# Substitutions in a minibinder against methylated-DNA–protein-cysteine methyltransferase

A tryptophan, the first of two in succession, marked the binding site on the target, methylated-DNA–protein-cysteine methyltransferase. It shared this surface with small glycine and alanine residues and with charged side chains of both signs.

Target sequence: MPSGTMSRMSEELPAYAERVLEVTERIPPGRVMTYGDVAEWLGEGGPRQVGRVMALYGGAVPWWRVVRADGVPLPGSERRALEHYRTEGTPLRETPSGEPRIAMRRARWDGRDERDGGDEAHI

Starting binder sequence: SLLEKLKENIPIFFLVMKERGKPVTESSILDFLTHFFSMMPFVLSGSDDEFLKRDEEEDRRRRGR

Predicted structure:
Amino acid sequence: MPSGTMSRMSEELPAYAERVLEVTERIPPGRVMTYGDVAEWLGEGGPRQVGRVMALYGGAVPWWRVVRADGVPLPGSERRALEHYRTEGTPLRETPSGEPRIAMRRARWDGRDERDGGDEAHI
Amino acid sequence: SLLEKLKENIPIFFLVMKERGKPVTESSILDFLTHFFSMMPFVLSGSDDEFLKRDEEEDRRRRGR
């Protein structure tokens, strides 16, 4: 019987969404990845798919660490994101117009978490 | 609608918080709401796909230089 029960226990996330959220959680404080970086790290999907996952599921993870390539914070979340960047020590720069943006060359995480456990990657 | 999407996303927020062992606090709720209201209108308007495609192209050009 399809339940349609008034009370749902818990909803399972799609496997791809779980992977995107896991990568987001692995980004160190003070570092960021672009939507494309996350897709490259996973080896699956592209920035559009990552962006949709973040829009639908990203509210419970450090969404401010997944950013646009130009380092400009998304409108509507800029103030809250800046609070996190300042607390976490994320490198920032100011444009000539005075708008803050992420100093991407310093802030961008290369996706290397801890290489000690990467025996398979070493020949 | 935005309200319908919010109703769908609240259980997802609690699911992810539970699965990752995170306490639900005023701060985590603020982060969720801030993210939701900034991203969902962007997605609903359909402008996110083109923006992210251009972002990927810009990223590739920066890496190639």

The binder's second helix lay against that tryptophan, W63. Its first helix covered target L21 and A60, and its third ran past target R48, R68 and R108. All structures and binding effects described here were computed, and none of the binders was made or assayed. Each mutant was compared with the template, the best design up to that point.

## D48E

D48E was predicted to be harmless but offered no advantage, so the starting design remained the template. In helix 3, the aspartate only grazed target R52, and the longer glutamate did no more than brush R52 and A55.

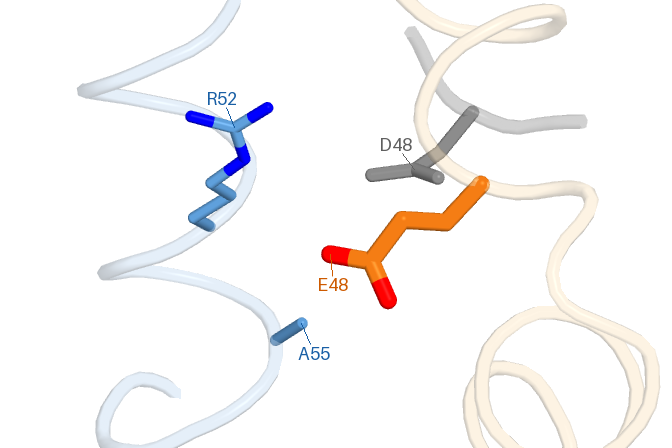
D48E beside target R52 and A55, with the old side chain in gray, the new one in orange and target residues in blue. The close-ups each come from a single predicted structure, whose polar contacts are dashed; the text counts only contacts that most of the models share.

## D31G

Predicted affinity decreased with D31G. The helix 2 aspartate had formed a salt bridge with target R80, hydrogen-bonded to H84, rested against W64 and made a backbone hydrogen bond to W63. Glycine kept only a marginal contact with R80, and binder S27 and L30 lost their hold on that arginine, suggesting that the aspartate organized the surrounding patch.

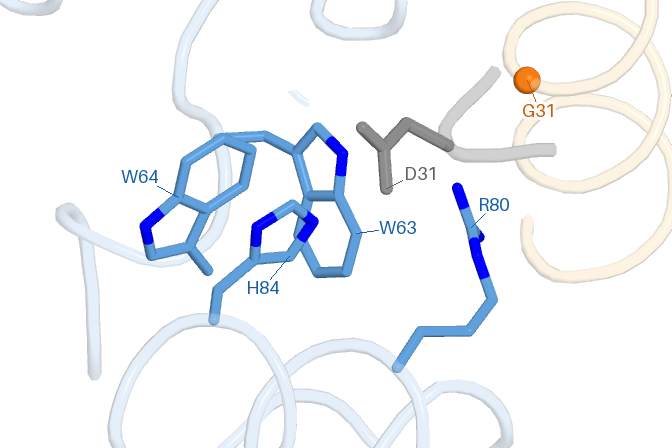
D31G with target W63, W64, R80 and H84.

## R63Y

The modelled interaction got stronger with R63Y, and this mutant became the template. Near the end of helix 3, arginine had paired with target D37 but also lay close to the positive target R108. Tyrosine hydrogen-bonded to D37 and leaned on target E40. Keeping a polar link while shedding charge repulsion may explain the gain, as may a new salt bridge from binder E56 to target R48.

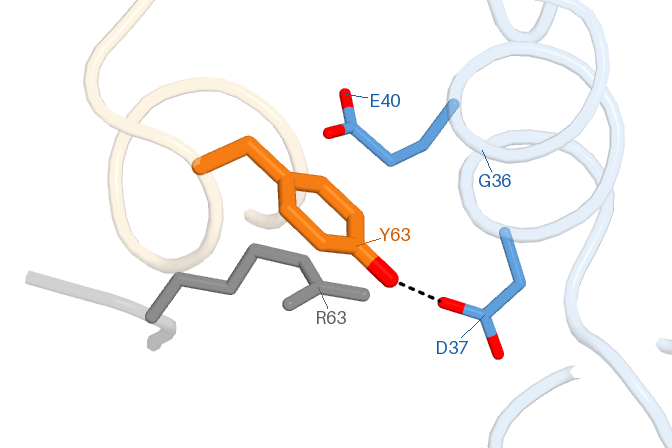
R63Y near target G36, D37 and E40, with the old binder superposed on the new pose.

## L30Y

L30Y left predicted affinity essentially unchanged and was not retained. Leucine and tyrosine both lay against target R80 from helix 2, and the ring and hydroxyl found no additional partner.

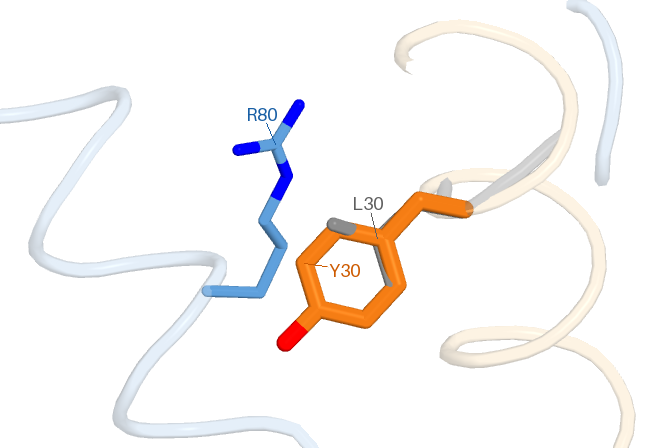
L30Y beside target R80.

## D31W

D31W was predicted to be very harmful. Tryptophan settled against target G59 and W63 but gave up the aspartate's bonds to R80 and H84. The binder shifted, and its M17 parted from target A60. Since glycine had also fared poorly, the position probably needed the carboxylate's polar interactions, which bulk could not replace.

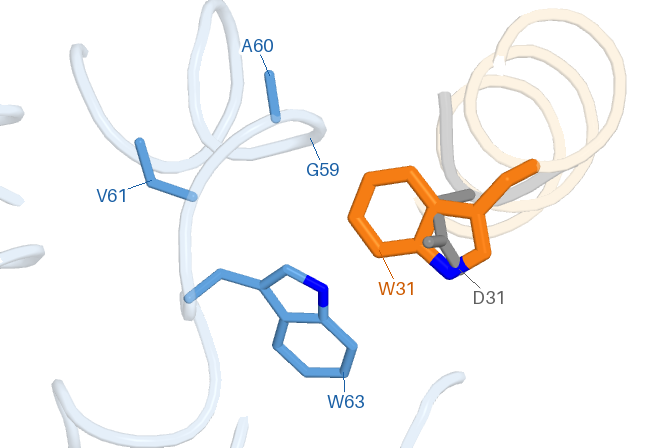
D31W with target G59, A60, V61 and W63, the old binder overlaid on the new pose.

## R62E

With R62E, the modelled interaction got weaker. The helix 3 arginine had rested against target R108 despite their like charges, whereas glutamate formed a salt bridge with target R105. Arginines can stack through their flat guanidinium groups, so the original contact may have been worth more than the charges suggested.

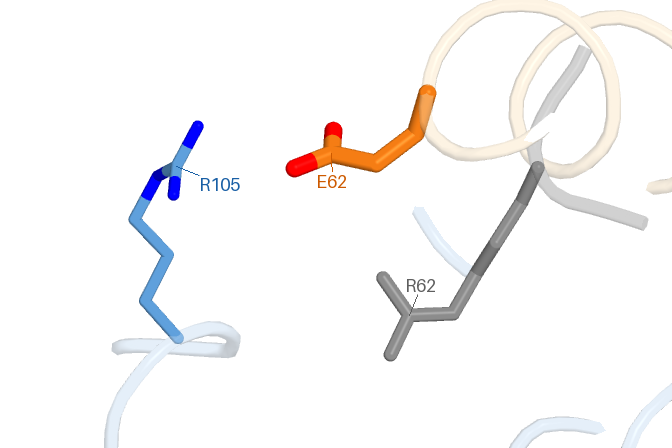
R62E and target R105, with the old binder placed on the new pose.

## R62S

R62S decreased predicted affinity. The short serine scarcely reached target R108, and the salt bridge between binder E56 and target R48 disappeared. Removing the like charge apparently did not make up for losing the long side chain.

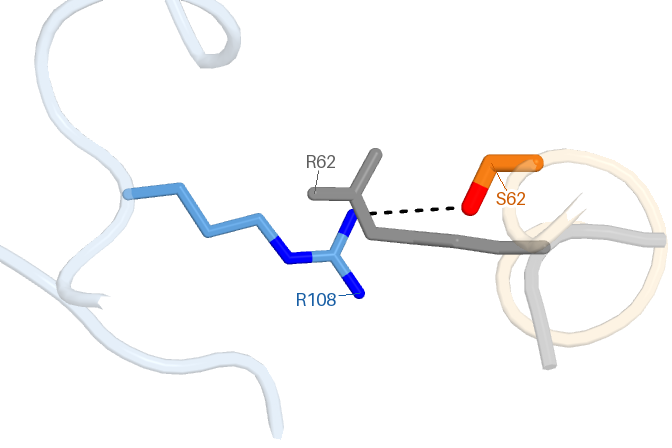
R62S and target R108, with the old binder aligned to the new pose.

## F42I

F42I was predicted to be helpful and joined R63Y in the template. The helix 2 phenylalanine had no stable target partner, and isoleucine only skimmed target L74, so direct contacts explained little. The benefit may have been indirect: binder S38 and M39 gained contacts with target G76 and G51, respectively, and binder E58 paired with target R108.

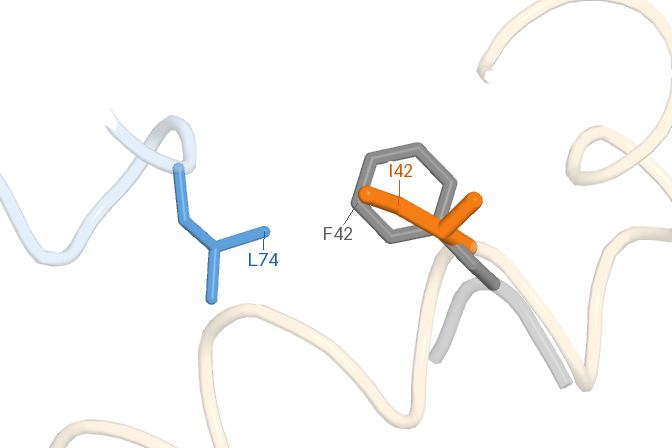
F42I beside target L74.

## M39Y

M39Y weakened the modelled interaction. From helix 2, both side chains touched target Y35, G51, A55 and L74. Flexible methionine may have fitted among these residues more easily than a rigid ring, and the loss of contact between binder F51 and target Y35 was consistent with crowding.

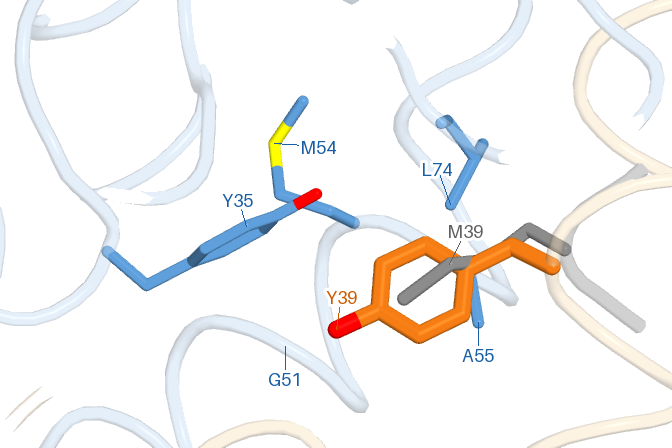
M39Y among target Y35, G51, M54, A55 and L74.

## R62H

The R62H substitution was predicted to be harmful. Histidine made no lasting contact where arginine had met target R108, and binder E58 lost its salt bridge to that residue. Glutamate, serine and histidine had all given up close packing against R108, which pointed to arginine's reach and shape as the useful properties.

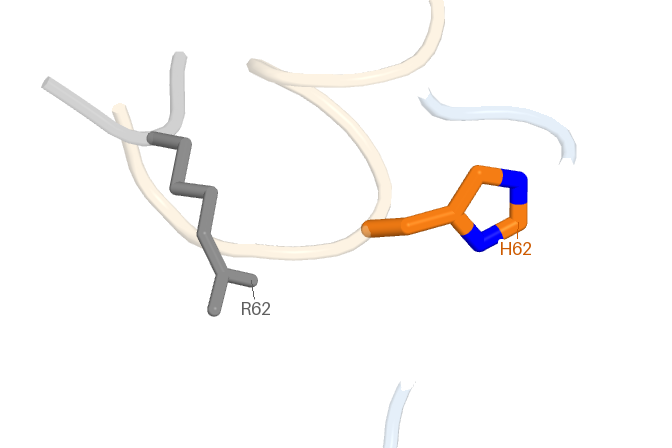
R62H with the old binder superposed on the new pose and no target residue near enough to draw.

## H35F

Predicted affinity fell with H35F. The helix 2 histidine had lain against target G58, G59 and W63, while phenylalanine spread across M54, A55, G58, W63 and L74. This broader packing did not account for the decline, although histidine's polar ring nitrogens may have better suited the nearby target backbone.

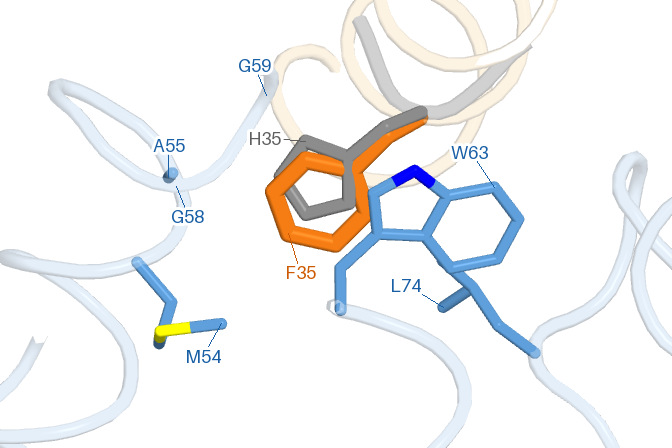
H35F with target M54, A55, G58, G59, W63 and L74.

## D48E on the F42I/R63Y template

On this template, D48E caused a large decrease in predicted affinity. The aspartate now formed salt bridges with both target R48 and R52, and glutamate kept only the latter. An extra methylene had made no difference when the residue was hardly engaged, but here it probably misplaced a carboxylate shared between the arginines.

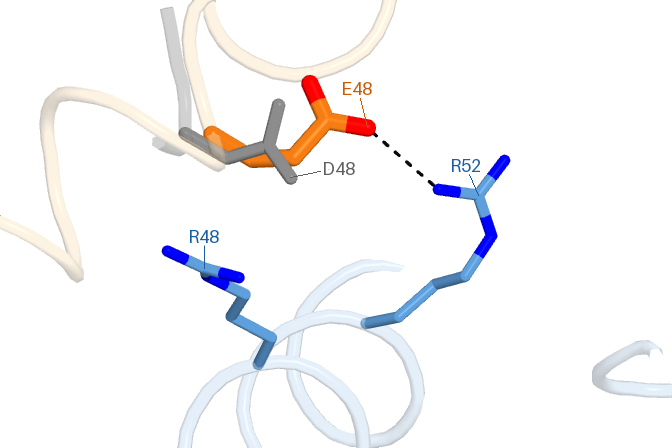
D48E with target R48 and R52.

## M17R

The modelled interaction became weaker with M17R. In helix 1, arginine preserved methionine's contact with target A60 and added a hydrogen bond to its backbone. However, binder K22 lost its own bond to that backbone and its salt bridge to target E25, as though the new cation had displaced it.

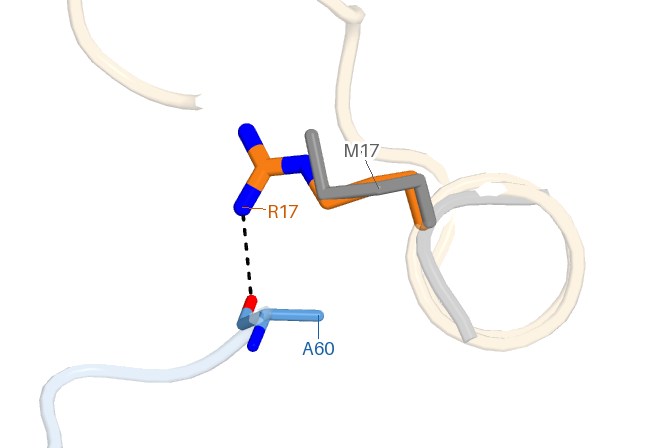
M17R beside target A60.

## F51W

F51W was predicted to be harmful. Tryptophan reproduced the helix 3 phenylalanine's packing against target Y35, R68 and L74 and its backbone hydrogen bond to R68. The larger ring may have unsettled the rest of the helix, since binder L52, D55 and E58 lost contacts with target R68, P47 and R108, respectively.

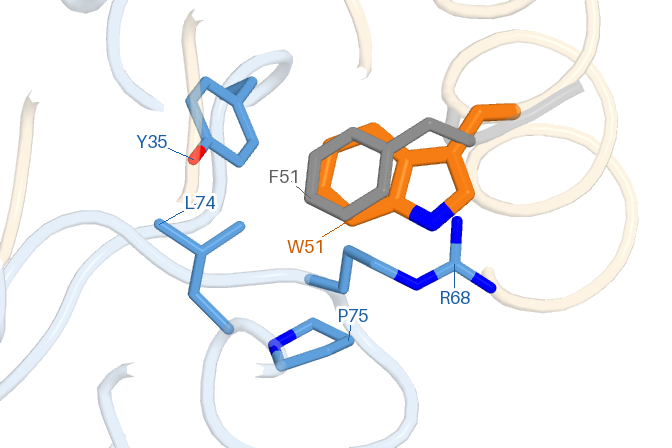
F51W among target Y35, R68, L74 and P75.

## H35T

H35T made the modelled interaction much weaker. Threonine still met target G59 and W63 but no longer reached G58, and farther away binder V16 separated from target L21. Together with H35F, this suggested that both the size and the polarity of the histidine ring mattered.

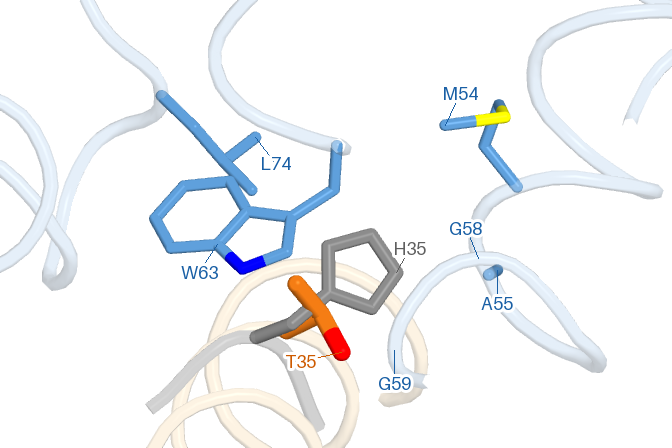
H35T with target M54, A55, G58, G59, W63 and L74.

## N9A

Predicted affinity increased with N9A, which was carried forward. Asparagine had only grazed target A55 and L56, and alanine had similarly faint contact with L56. Around it, binder E8 and I12 gained contact with target L56, and binder M40 with target A55, though binder D31 and H35 lost some packing. A small, helix-favoring residue may have let helix 1 sit closer.

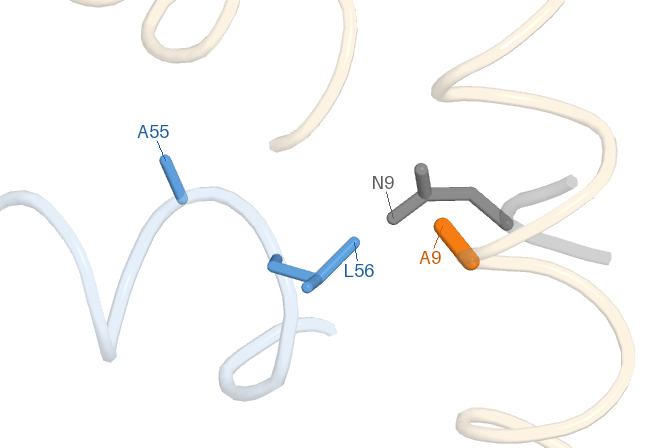
N9A near target A55 and L56.

## D59F

D59F strengthened the modelled interaction and entered the template. The helix 3 aspartate had touched target A69 and formed a salt bridge with R108, but sat near the negative target D37. Phenylalanine instead covered target G36, A39, E40, G46 and P47. Such small residues leave room for a ring to approach the backbone, and this packing, with relief of repulsion, probably outweighed the lost salt bridge.

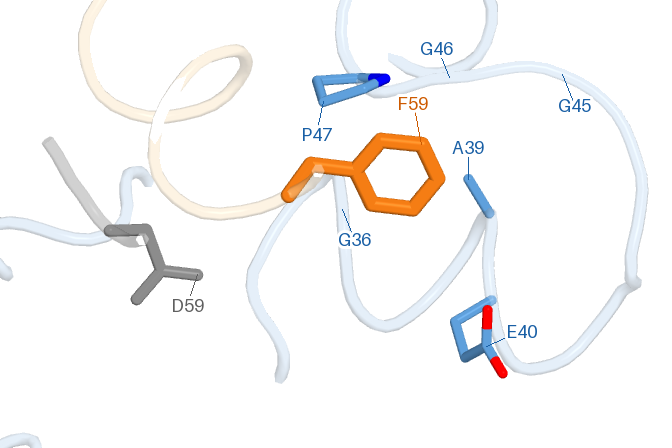
D59F with target G36, A39, E40, G45, G46 and P47, the old binder overlaid on the new pose.

## M40F

M40F lowered predicted affinity. Methionine and phenylalanine both lay against target A55 and L56 from helix 2, and the contact changes elsewhere offered no clear reason for the decline.

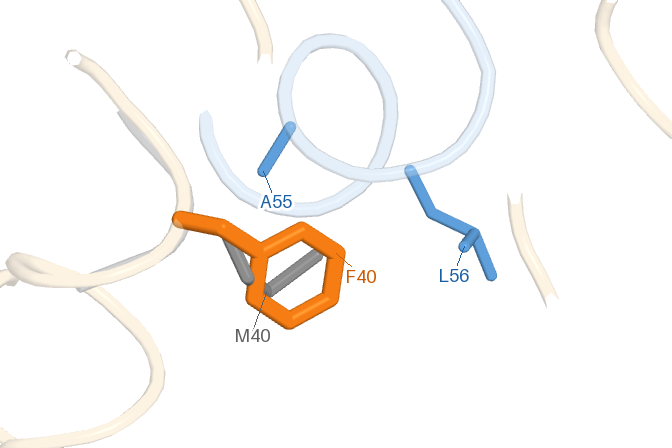
M40F beside target A55 and L56.

## T34V

T34V was predicted to be harmless, though without benefit, and the template kept threonine. The similarly shaped valine preserved the helix 2 contacts with target W63, S77 and R80, implying that the hydroxyl contributed little.

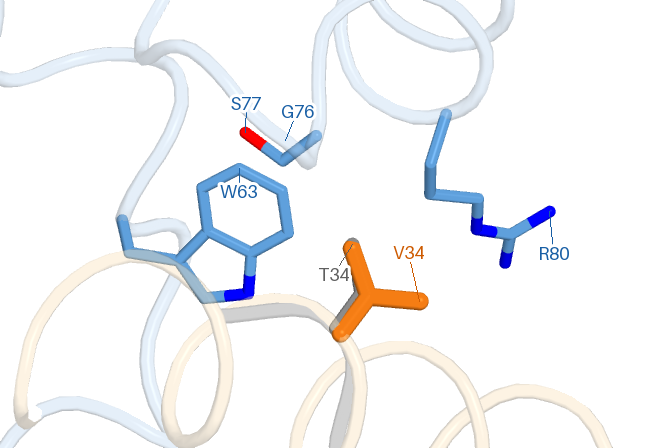
T34V with target W63, G76, S77 and R80.

## N9A/F42I/D59F/R63Y and the preferences of the target

The best design overall carried N9A/F42I/D59F/R63Y. Its interface was modelled with confidence, and its predicted interaction was far stronger than that of the starting binder.

Final binder sequence: SLLEKLKEAIPIFFLVMKERGKPVTESSILDFLTHFFSMMPIVLSGSDDEFLKRDEEEFRRRYGR

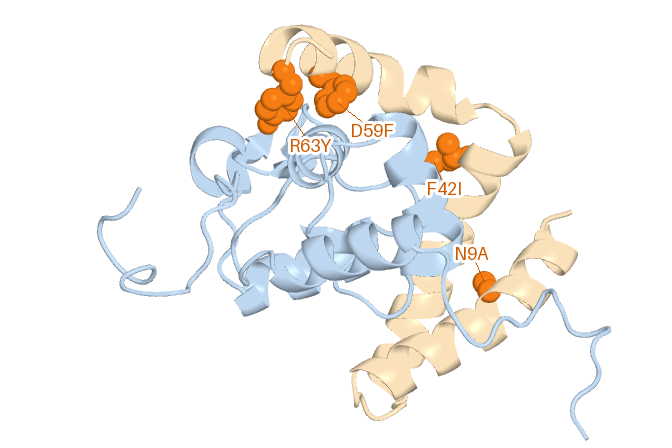
The final complex, with the target in pale blue, the binder in pale orange and side chains that differ from the start as orange spheres.

The predictions favored a binder anchored through helix 2, with D31 bonding to target R80 and H84, H35 lying against target W63, and flexible methionines at positions 39 and 40. In helix 3, they favored the short acid D48 by target R48 and R52, phenylalanine at 51, and the long R62 against target R108. Uncharged aromatic residues at 59 and 63 suited the surface around target G36 to E40. Alanine at 9 and isoleucine at 42 were preferred despite little direct contact, while positions 30 and 34 tolerated the replacements tried.

The models disfavored replacing binder D31, H35 or R62, lengthening D48 once it was engaged, introducing bulkier rings at 39, 40 or 51, and placing arginine at 17, where it appeared to compete with binder K22. A new salt bridge or hydrogen bond was no assurance of higher predicted affinity when it came at the cost of existing contacts.